# Designing a minibinder for CorC

The target is the magnesium and cobalt efflux protein CorC from Pasteurella multocida.

Target sequence: MANEEQSNTYSTESHQKKSFFQSLFGRFFQGELKNREELVEVIRDSEQNELIDQNTREMIEGVMEIAELRVRDIMIPRSQIVFIHTDQNLDSCLDTIIVSAHSRFPVITDERDNIAGILHAKDLLRFLRSNAEEFDLMPLLRPAVIVPESKRVDRMLKDFRSERFHMAIVVDEFGAVSGLVTIEDILEQIVGDIEDEFDEEEIVNIRQLSRHTYAVRALTDIEDFNQQFNTHFADEEVDTIGGVVMQAFGYLPKRGEEITIENIGFKVTSADSRRLIQLRITVTDEQLAEIEKAEELKED

Starting binder: SRRRRRLRRLKRAVRRLLYLWLNPPPGMSDAEVREELDRLIEEYAAEGGDDDDDDVDVPLFRLILPLAEYLIDDDDGSDRRRR

Predicted complex (target, then binder):
């Protein structure tokens, strides 16, 4: 008689999930899964039996889809590519880089897709010195990697890794540029809703500056702010602390303006023409004691 | 929001792992890359809690890199045409 006939609903569910992953690892590492179709079947069976959730299945499927996709399926289409032209001067190149915030740019000689190479934005840094060298774009360019639209994404991954490049220019059957693919594009296919390269801003919504002061991004959710500072701001009409502050002012305040709400001092440290961006808050000794008490409970 | 933070943590960890695998620092040997990849996996696992969701996330995280490596294996090129 098999030991698995015993029923223990709560413990059984947790063990089934762990057993699934252990079995998958064992079969995969021992070479028992010899092709993609076997792996896909196991993953689909596991979701149908509720052994894995939807987010987990989607990430695993993202990895699996790499073998079915072509670079044309994930590329940035030509119409969205930010080019640098060989006739641009330093200031124009810098403007393009600043506006787009990309690290690498395809460089063309004209609008007819004559790729001259790839410019890495960091290679312009030496021209920002007061002793600036005479600017010449062409010697800065690195060789472009060219791939056809039909190239498989799994092969593109292998090439990125083995040849240590970050970007490939995609061309159609006629040799015309049709798109651009990067390591980040492939990673986004795997992870889905992926954070941008500036994740540090999202990570640090609330940063302590001193014992009584914090830097707080205006886009911080009211729920997160309330939890951090033991406040009770309502989130029925607005979603962010910046919205609460703007509502209290009754207009869009400028940098340097201050207001006190529920005994918390708010100072606008950054705003643009439409919204608040960053705030500095000042808390009382009483609020600090409550914040410190709440932090201790979380760590316990 | 707790589930959202966990998913975001998992996605960041997977991206960091795969980026290192795809684009290791210049001069790092294959053995050094493998050691660093293993360190990232151990770091992620050590930060996990006792929650059942964390139990699922850690095994998933350990699976992602071997799956990606399996998919780009040179010996599998011909088999992929059948899909």
């Amino acid at each position: 008689m098999a030991n698995e006939e015993q029923s223990n609903t709560y413990s059984t569910e947790s063990h089934q999930k762990k057993s699934f992953f252990q079995s998958l690892f064992g079969r995969f590492f021992q070479g028992e899964l010899k092709n993609r179709e076997e792996l896909v079947e196991v993953i689909r069976d596991s979701e149908q039996n509720e052994l894995i959730d939807q987010n987990t299945r989607e990430m695993i499927e993202g990895v699996m889809e790499i073998a079915e996709l072509r670079v044309r399926d994930i590329m940035i289409p030509r119409s969205q590519i930010v080019f640098i032209h060989t006739d641009q001067n330093l200031d124009s190149c810098l403007d393009t880089i600043i506006v787009s915030a990309h690290s690498r740019f395809p460089v063309i000689t004209d609008e007819r897709d004559n790729i001259a190479g790839i410019l890495h934005a960091k290679d312009l840094l030496r021209f920002l010195r007061s002793n600036a060298e005479e600017f010449d774009l062409m010697p800065l360019l690195r060789p472009a990697v060219i791939v056809p639209e039909s190239k498989r994404v799994d092969r593109m991954l292998k090439d990125f890794r083995s040849e240590r490049f970050h970007m490939a220019i995609v061309v159609d059957e006629f040799g015309a540029v049709s798109g651009l693919v990067t390591i980040e594009d492939i990673l986004e296919q795997i992870v889905g809703d992926i954070e941008d390269e500036f994740d540090e801003e999202e990570i640090v919504n609330i940063r302590q500056l001193s014992r009584h002061t914090y830097a707080v991004r205006a886009l911080t959710d009211i729920e997160d702010f309330n939890q951090q500072f033991n406040t009770h701001f309502a989130d029925e009409e607005v979603d962010t602390i910046g919205g609460v502050v703007m509502q209290a002012f009754g207009y869009l305040p400028k940098r340097g303006e201050e207001i006190t709400i529920e005994n918390i001092g708010f100072k606008v440290t950054s705003a643009d023409s439409r919204r608040l961006i960053q705030l500095r808050i000042t808390v009382t000794d009483e609020q600090l004691a409550e914040i410190e008490k709440a932090e201790e409970l979380k760590e316990d | 929001s707790r589930r959202r933070r966990r998913l975001r943590r998992l996605k960041r960890a997977v991206r960091r792992l795969l980026y290192l695998w795809l684009n290791p620092p210049p001069g790092m040997s294959d053995a050094e890359v493998r050691e660093e990849l293993d360190r990232l996996i151990e770091e992620y696992a050590a930060e996990g809690g006792d929650d059942d969701d964390d139990d699922v996330d850690v095994p998933l995280f350990r699976l992602i890199l071997p799956l990606a490596e399996y998919l780009i294996d040179d010996d599998d090129g011909s088999d992929r045409r059948r899909r």

Every structure and outcome here is a computer prediction, and nothing was measured in a laboratory.

## Variant 1

Problem: The binder's R12 grazes target E195, L18 contacts L187 and I190, P24 meets R164, and L67 lies against F28 and V63. Which should bind more strongly, the starting design (our first reference) or a variant with R12D, L18I, P24E and L67Q?

Solution: The reference, by a large predicted margin, so it stays. The variant cannot be placed reliably on the target. Polar glutamine may suit the hydrophobic surroundings of position 67 poorly, but any of the replacements could be responsible.

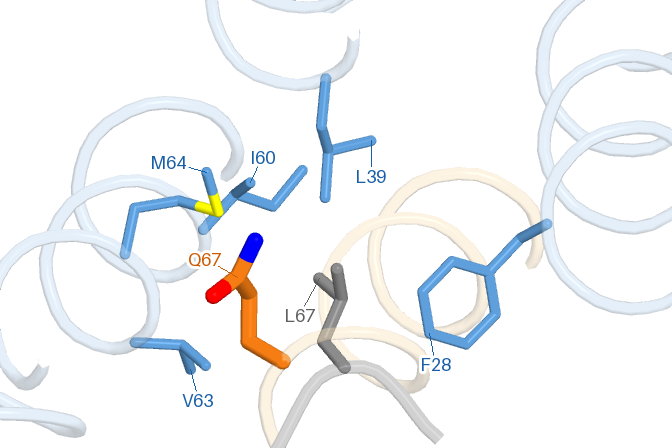
L67Q overlaid on the earlier pose near target F28 and V63, with the old side chain gray, the new one orange and target residues blue. Throughout, dashed lines are the polar contacts of just the one model drawn; the text follows the consensus of the predictions, so the two can differ.

## Variant 2

Problem: Binder L63, in helix 3, rests against target F25. With L63M, would the binder hold on more firmly?

Solution: No, the predicted grip is about the same, and we keep the reference. Methionine reaches target F25 and F29, while binder P59 loses touch with target F21. One flexible hydrophobic side chain seems to serve as well as another.

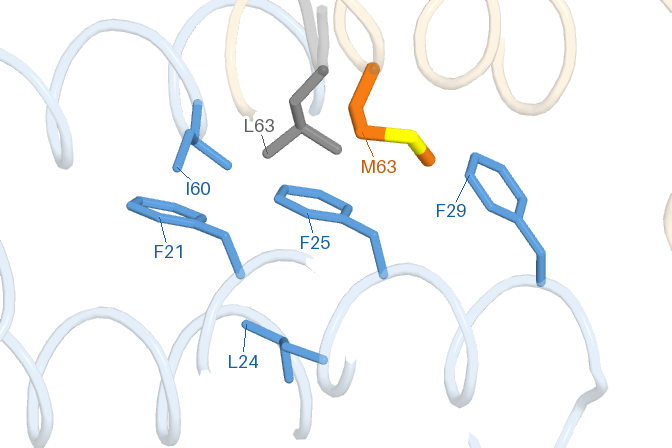
L63M among target F21, F25 and F29.

## Variant 3

Problem: Binder R15, in helix 1, contacts target I194. Is R15F beneficial, detrimental or neutral?

Solution: Beneficial in the prediction, and this becomes the reference. The ring lies against target E184, L187 and V191. That leucine and valine offer a nonpolar surface, which phenylalanine probably covers better than a charged arginine can.

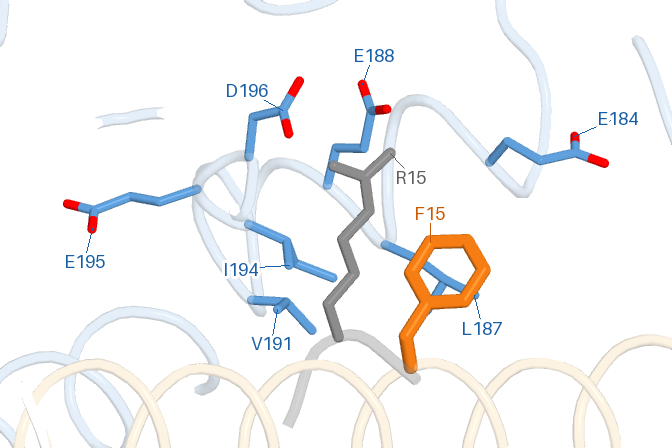
R15F beside target E184, L187, V191 and I194.

## Variant 4

Problem: Binder R3 has no consistent partner. K11 touches target V191 and I194 and hydrogen-bonds to the D193 backbone, F15 covers E184, L187 and V191, and I72 meets L157 and K158. Do R3S, K11A, F15G and I72V push affinity up or down?

Solution: Predicted affinity falls steeply, and the reference stands. No trustworthy binding arrangement emerges. Every side chain shrinks, and glycine both removes the helpful ring and tends to destabilize helices. That is a plausible cause, though it is not tested alone.

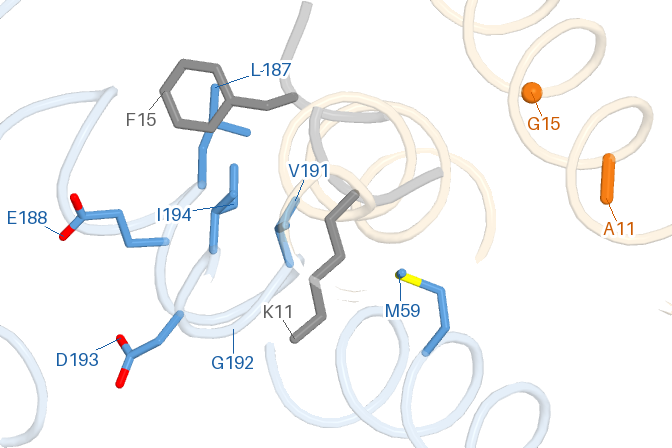
K11A and F15G overlaid on the earlier pose near target L187, V191, D193 and I194.

## Variant 5

Problem: Binder R8, in helix 1, leans on target E197. If we make R8I, does binding suffer?

Solution: No, modelled binding holds steady, and the reference is unchanged. Isoleucine only brushes target E195 and E197. Although these neighbors are acidic, the positive charge here apparently contributes little.

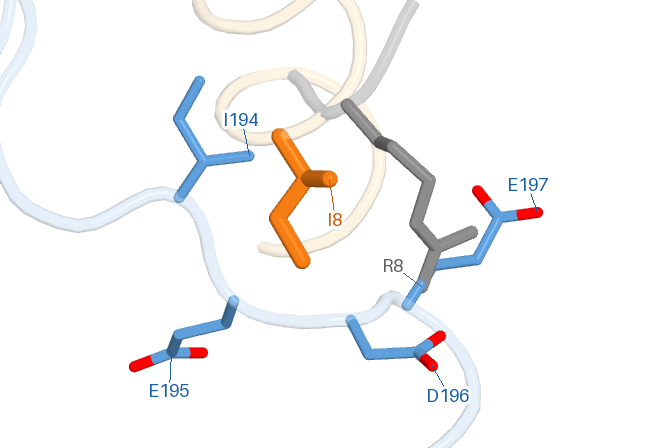
R8I near target E195 and E197.

## Variant 6

Problem: Binder L71, in helix 3, touches target R36, V63 and M64. How does L71N rank against the reference?

Solution: The reference is predicted to bind more strongly and is retained. Asparagine hydrogen-bonds to target R36 and the V63 backbone. Those bonds probably fail to repay the lost hydrophobic contact, since an amide must give up bonds to water to make them.

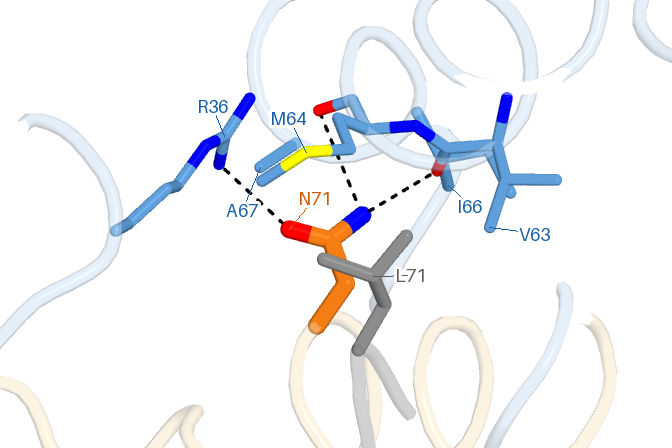
L71N beside target R36, V63 and M64.

## Variant 7

Problem: Binder R80, in helix 4, just skims target D154. Would R80Q give a firmer hold?

Solution: No, the computed hold is much as before, so the reference remains. Glutamine finds no lasting partner. Exchanging one loosely engaged polar residue for another seems to matter little.

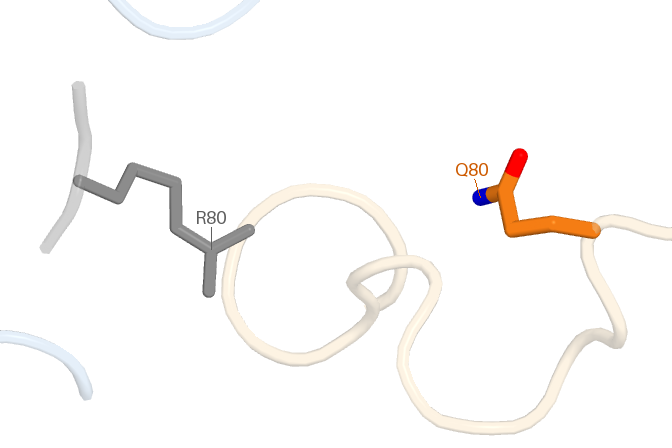
R80Q, with the old binder overlaid on the new pose and no target residue near enough to draw.

## Variant 8

Problem: Binder R8 contacts target E197, L10 touches M59, I72 meets L157 and K158, and D75 forms a salt bridge with K158. Which label fits R8V, L10S, I72Y and D75N together: beneficial, detrimental or neutral?

Solution: Strongly detrimental, according to the prediction, and we discard them. The binder's position becomes too uncertain to read contacts from. Serine gives up hydrophobic surface, tyrosine adds bulk and asparagine removes a salt bridge's charge, but we cannot apportion the blame.

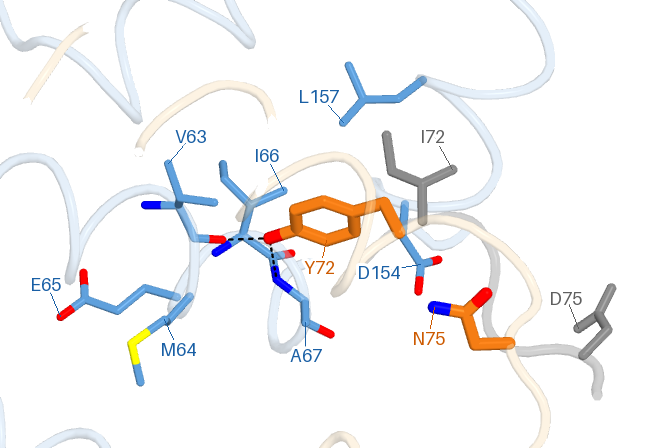
I72Y and D75N near target I66, D154 and L157.

## Variant 9

Problem: In the current reference, binder L63 touches target F25 and F29. Which way do you expect L63F to move affinity?

Solution: Up, in the model, giving us a new reference. Phenylalanine keeps both partners and adds target F21, L24, L39 and I60. Since methionine makes no clear difference here, the gain likely comes from a broad, rigid ring filling this aromatic-rich hollow.

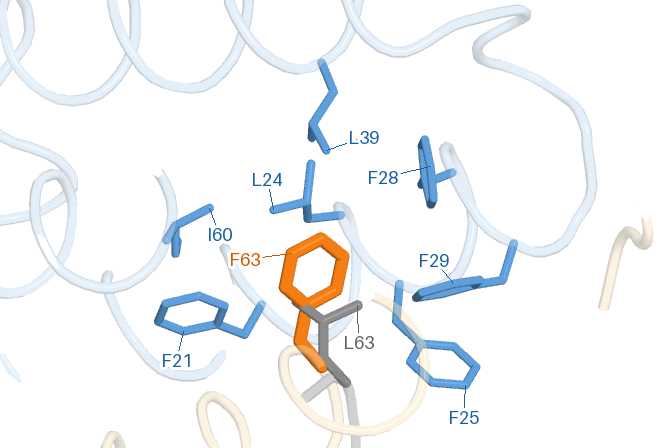
L63F surrounded by target F21, L24, F25, F29, L39 and I60.

## Variant 10

Problem: Binder P59, in helix 3, contacts target K18 and F21, while R81, in helix 4, has no regular partner. Would P59A with R81F harm binding?

Solution: No, binding is predicted to improve, and both replacements go forward. A59 keeps the same partners, and F81 now lies against target F28, N35, R36 and L39. The ring may extend the hydrophobic interface, while alanine may favor the helix more than proline does. Their effects cannot be separated.

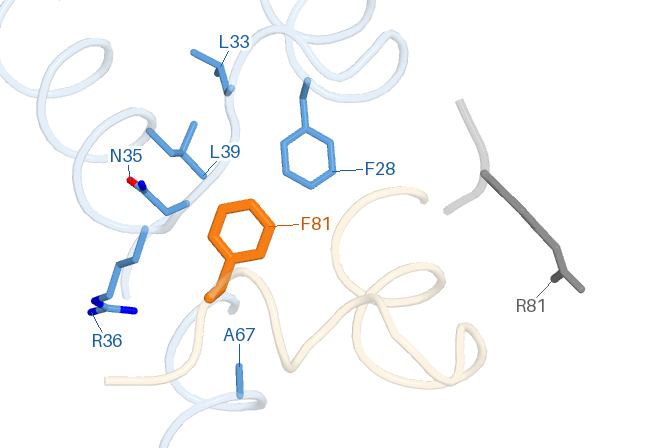
R81F near target F28, N35, R36 and L39, with the old binder overlaid on the new pose.

## Variant 11

Problem: Binder F15 covers target E184, L187, E188 and I194, and L22 meets L157, R161 and L187. Binder D52 contacts target S14, and V56 touches K17. Which ranks higher, the reference or a variant with F15Y, L22V, D52G and V56M?

Solution: Neither; their predicted binding looks equivalent, so we keep the reference. Y15 retains only target L187 and I194, V22 trades L187 for I183, and G52 hardly reaches S14. M56 adds target F21 and I52. Gains and losses may cancel, or each may simply be small.

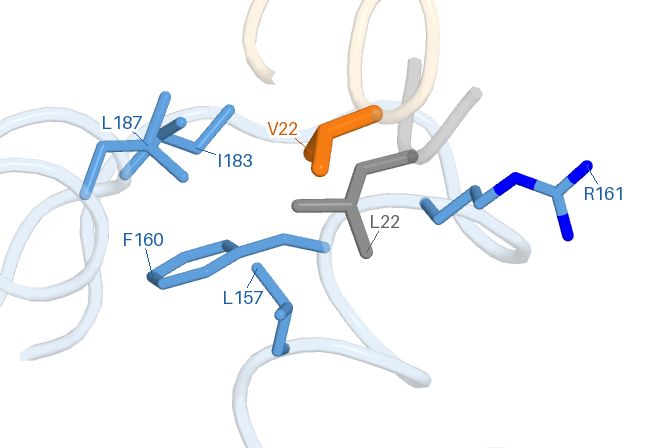
L22V among target L157, R161, I183 and L187.

## Variant 12

Problem: Binder L7 touches target N55, and K11 meets V191, I194 and the D193 backbone. Binder L60 contacts target F21, T56, M59 and I60, while R80 now skims F28 and the region from G31 to R36. Would L7N, K11R, L60F and R80F tighten the grip?

Solution: Yes, the modelled grip is firmer, and this is our new reference. N7 and F60 keep their predecessors' partners. R11 retains the D193 hydrogen bond, adds one to target N55, and touches M59, V191 and G192. F80 settles against target F28 and L33 through R36. Arginine's extra hydrogen bonding and the rings' larger nonpolar faces could all help, but none is isolated.

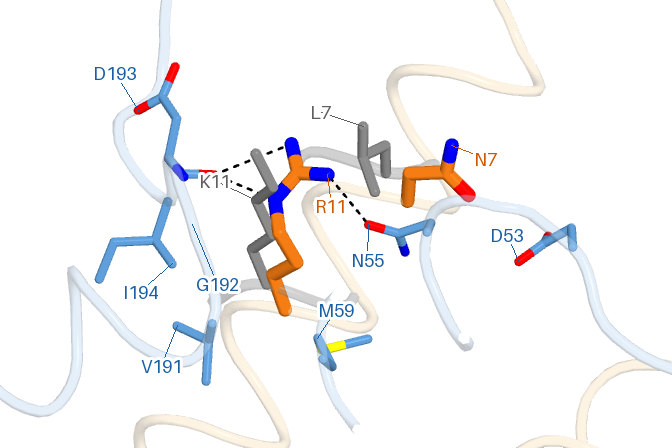
K11R and L7N near target N55, M59, V191 and D193.

## Variant 13

Problem: Binder V14, in helix 1, sits against target M59 and V191. Would you call V14A beneficial, detrimental or neutral?

Solution: Detrimental, as computed, so valine stays. Alanine scarcely reaches either partner, and binder R11 loses its hydrogen bond to the target's D193 backbone. The missing methyl groups probably leave a gap that loosens neighboring contacts too.

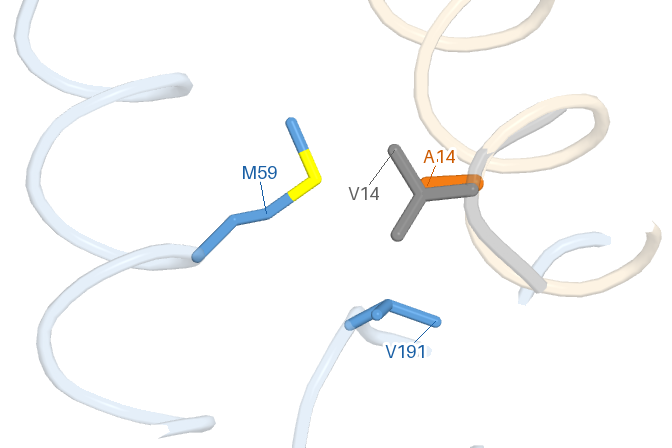
V14A beside target M59 and V191.

## Variant 14

Problem: Binder N7 touches target N55, P66 meets F25 and F29, and L67 contacts F28 and V63. Binder I72 lies against target L157 and K158, with a backbone hydrogen bond to R155. Do N7Q, P66I, L67F and I72D raise or lower affinity?

Solution: They lower predicted affinity sharply, and none is kept. Q7 still meets target N55, I66 loses F29, and F67 adds L39 and I60. D72 exchanges its former contacts for a salt bridge with target R161, and binder R11 loses V191 and D193. A charge may be a poor substitute for isoleucine, or another ring may crowd the interface; the cause remains open.

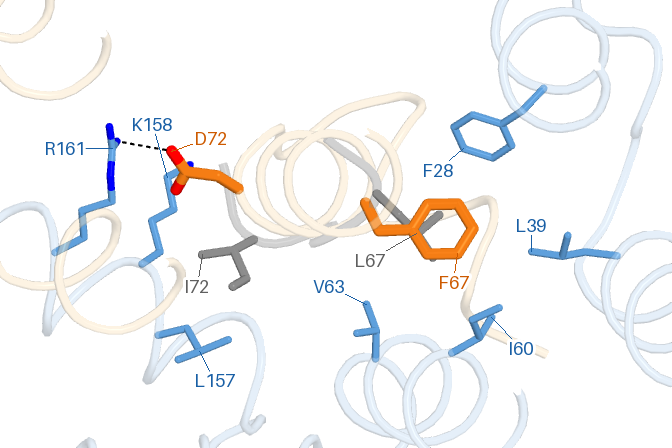
L67F and I72D near target F28, L39, V63, L157 and R161.

## Variant 15

Problem: Binder V33, in helix 2, makes no persistent contact with the target. Would binding suffer from V33I?

Solution: No, it is expected to stay level, and the reference stands. Isoleucine does not engage the target either, which probably explains why this conservative replacement matters so little.

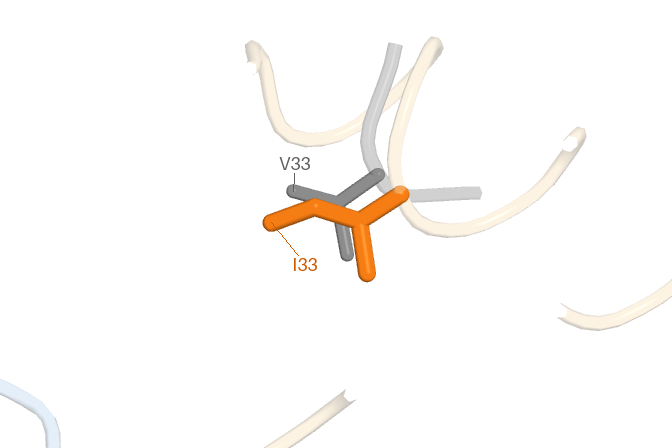
V33I, with no target residue close enough to show.

## What CorC wants from a binder

The best design is variant 12, predicted to bind far better than the start. It carries L7N, K11R, R15F, P59A, L60F, L63F, R80F and R81F.

Final binder: SRRRRRNRRLRRAVFRLLYLWLNPPPGMSDAEVREELDRLIEEYAAEGGDDDDDDVDVAFFRFILPLAEYLIDDDDGSDFFRR

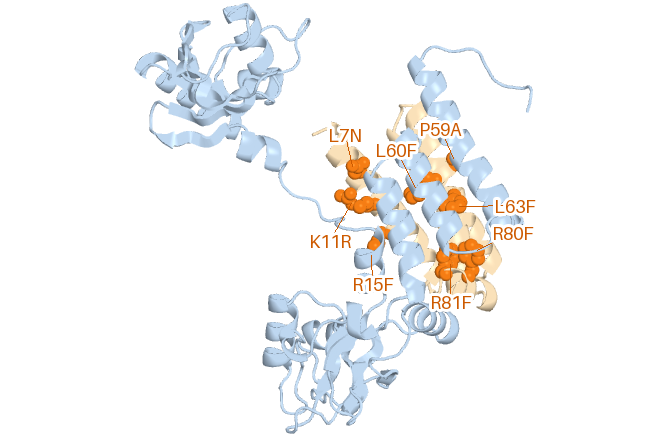
The final complex, with the target pale blue, the binder pale orange and side chains that differ from the start as orange spheres.

The predictions favor well-filled hydrophobic contacts on two target surfaces. Along target M59, L187 and V191, binder helix 1 does better with phenylalanine than arginine at 15, and with valine than alanine at 14. Against target F21, F25, F28, I60 and V63, helix 3 prefers phenylalanine at 63 and leucine at 71. These four positions have the clearest evidence, because each is tested alone.

Phenylalanines at binder positions 60, 80 and 81, alanine at 59, and hydrogen-bonding arginine at 11 are supported only in combination with other replacements. Binder L10, L18, L67 and I72 also make hydrophobic contacts and seem worth keeping, although they too are changed only in groups. Positions 8 and 33 tolerate the replacements tried.

The predictions argue against shrinking a well-fitted side chain or trading a hydrophobic contact for a polar one, even when a new hydrogen bond appears.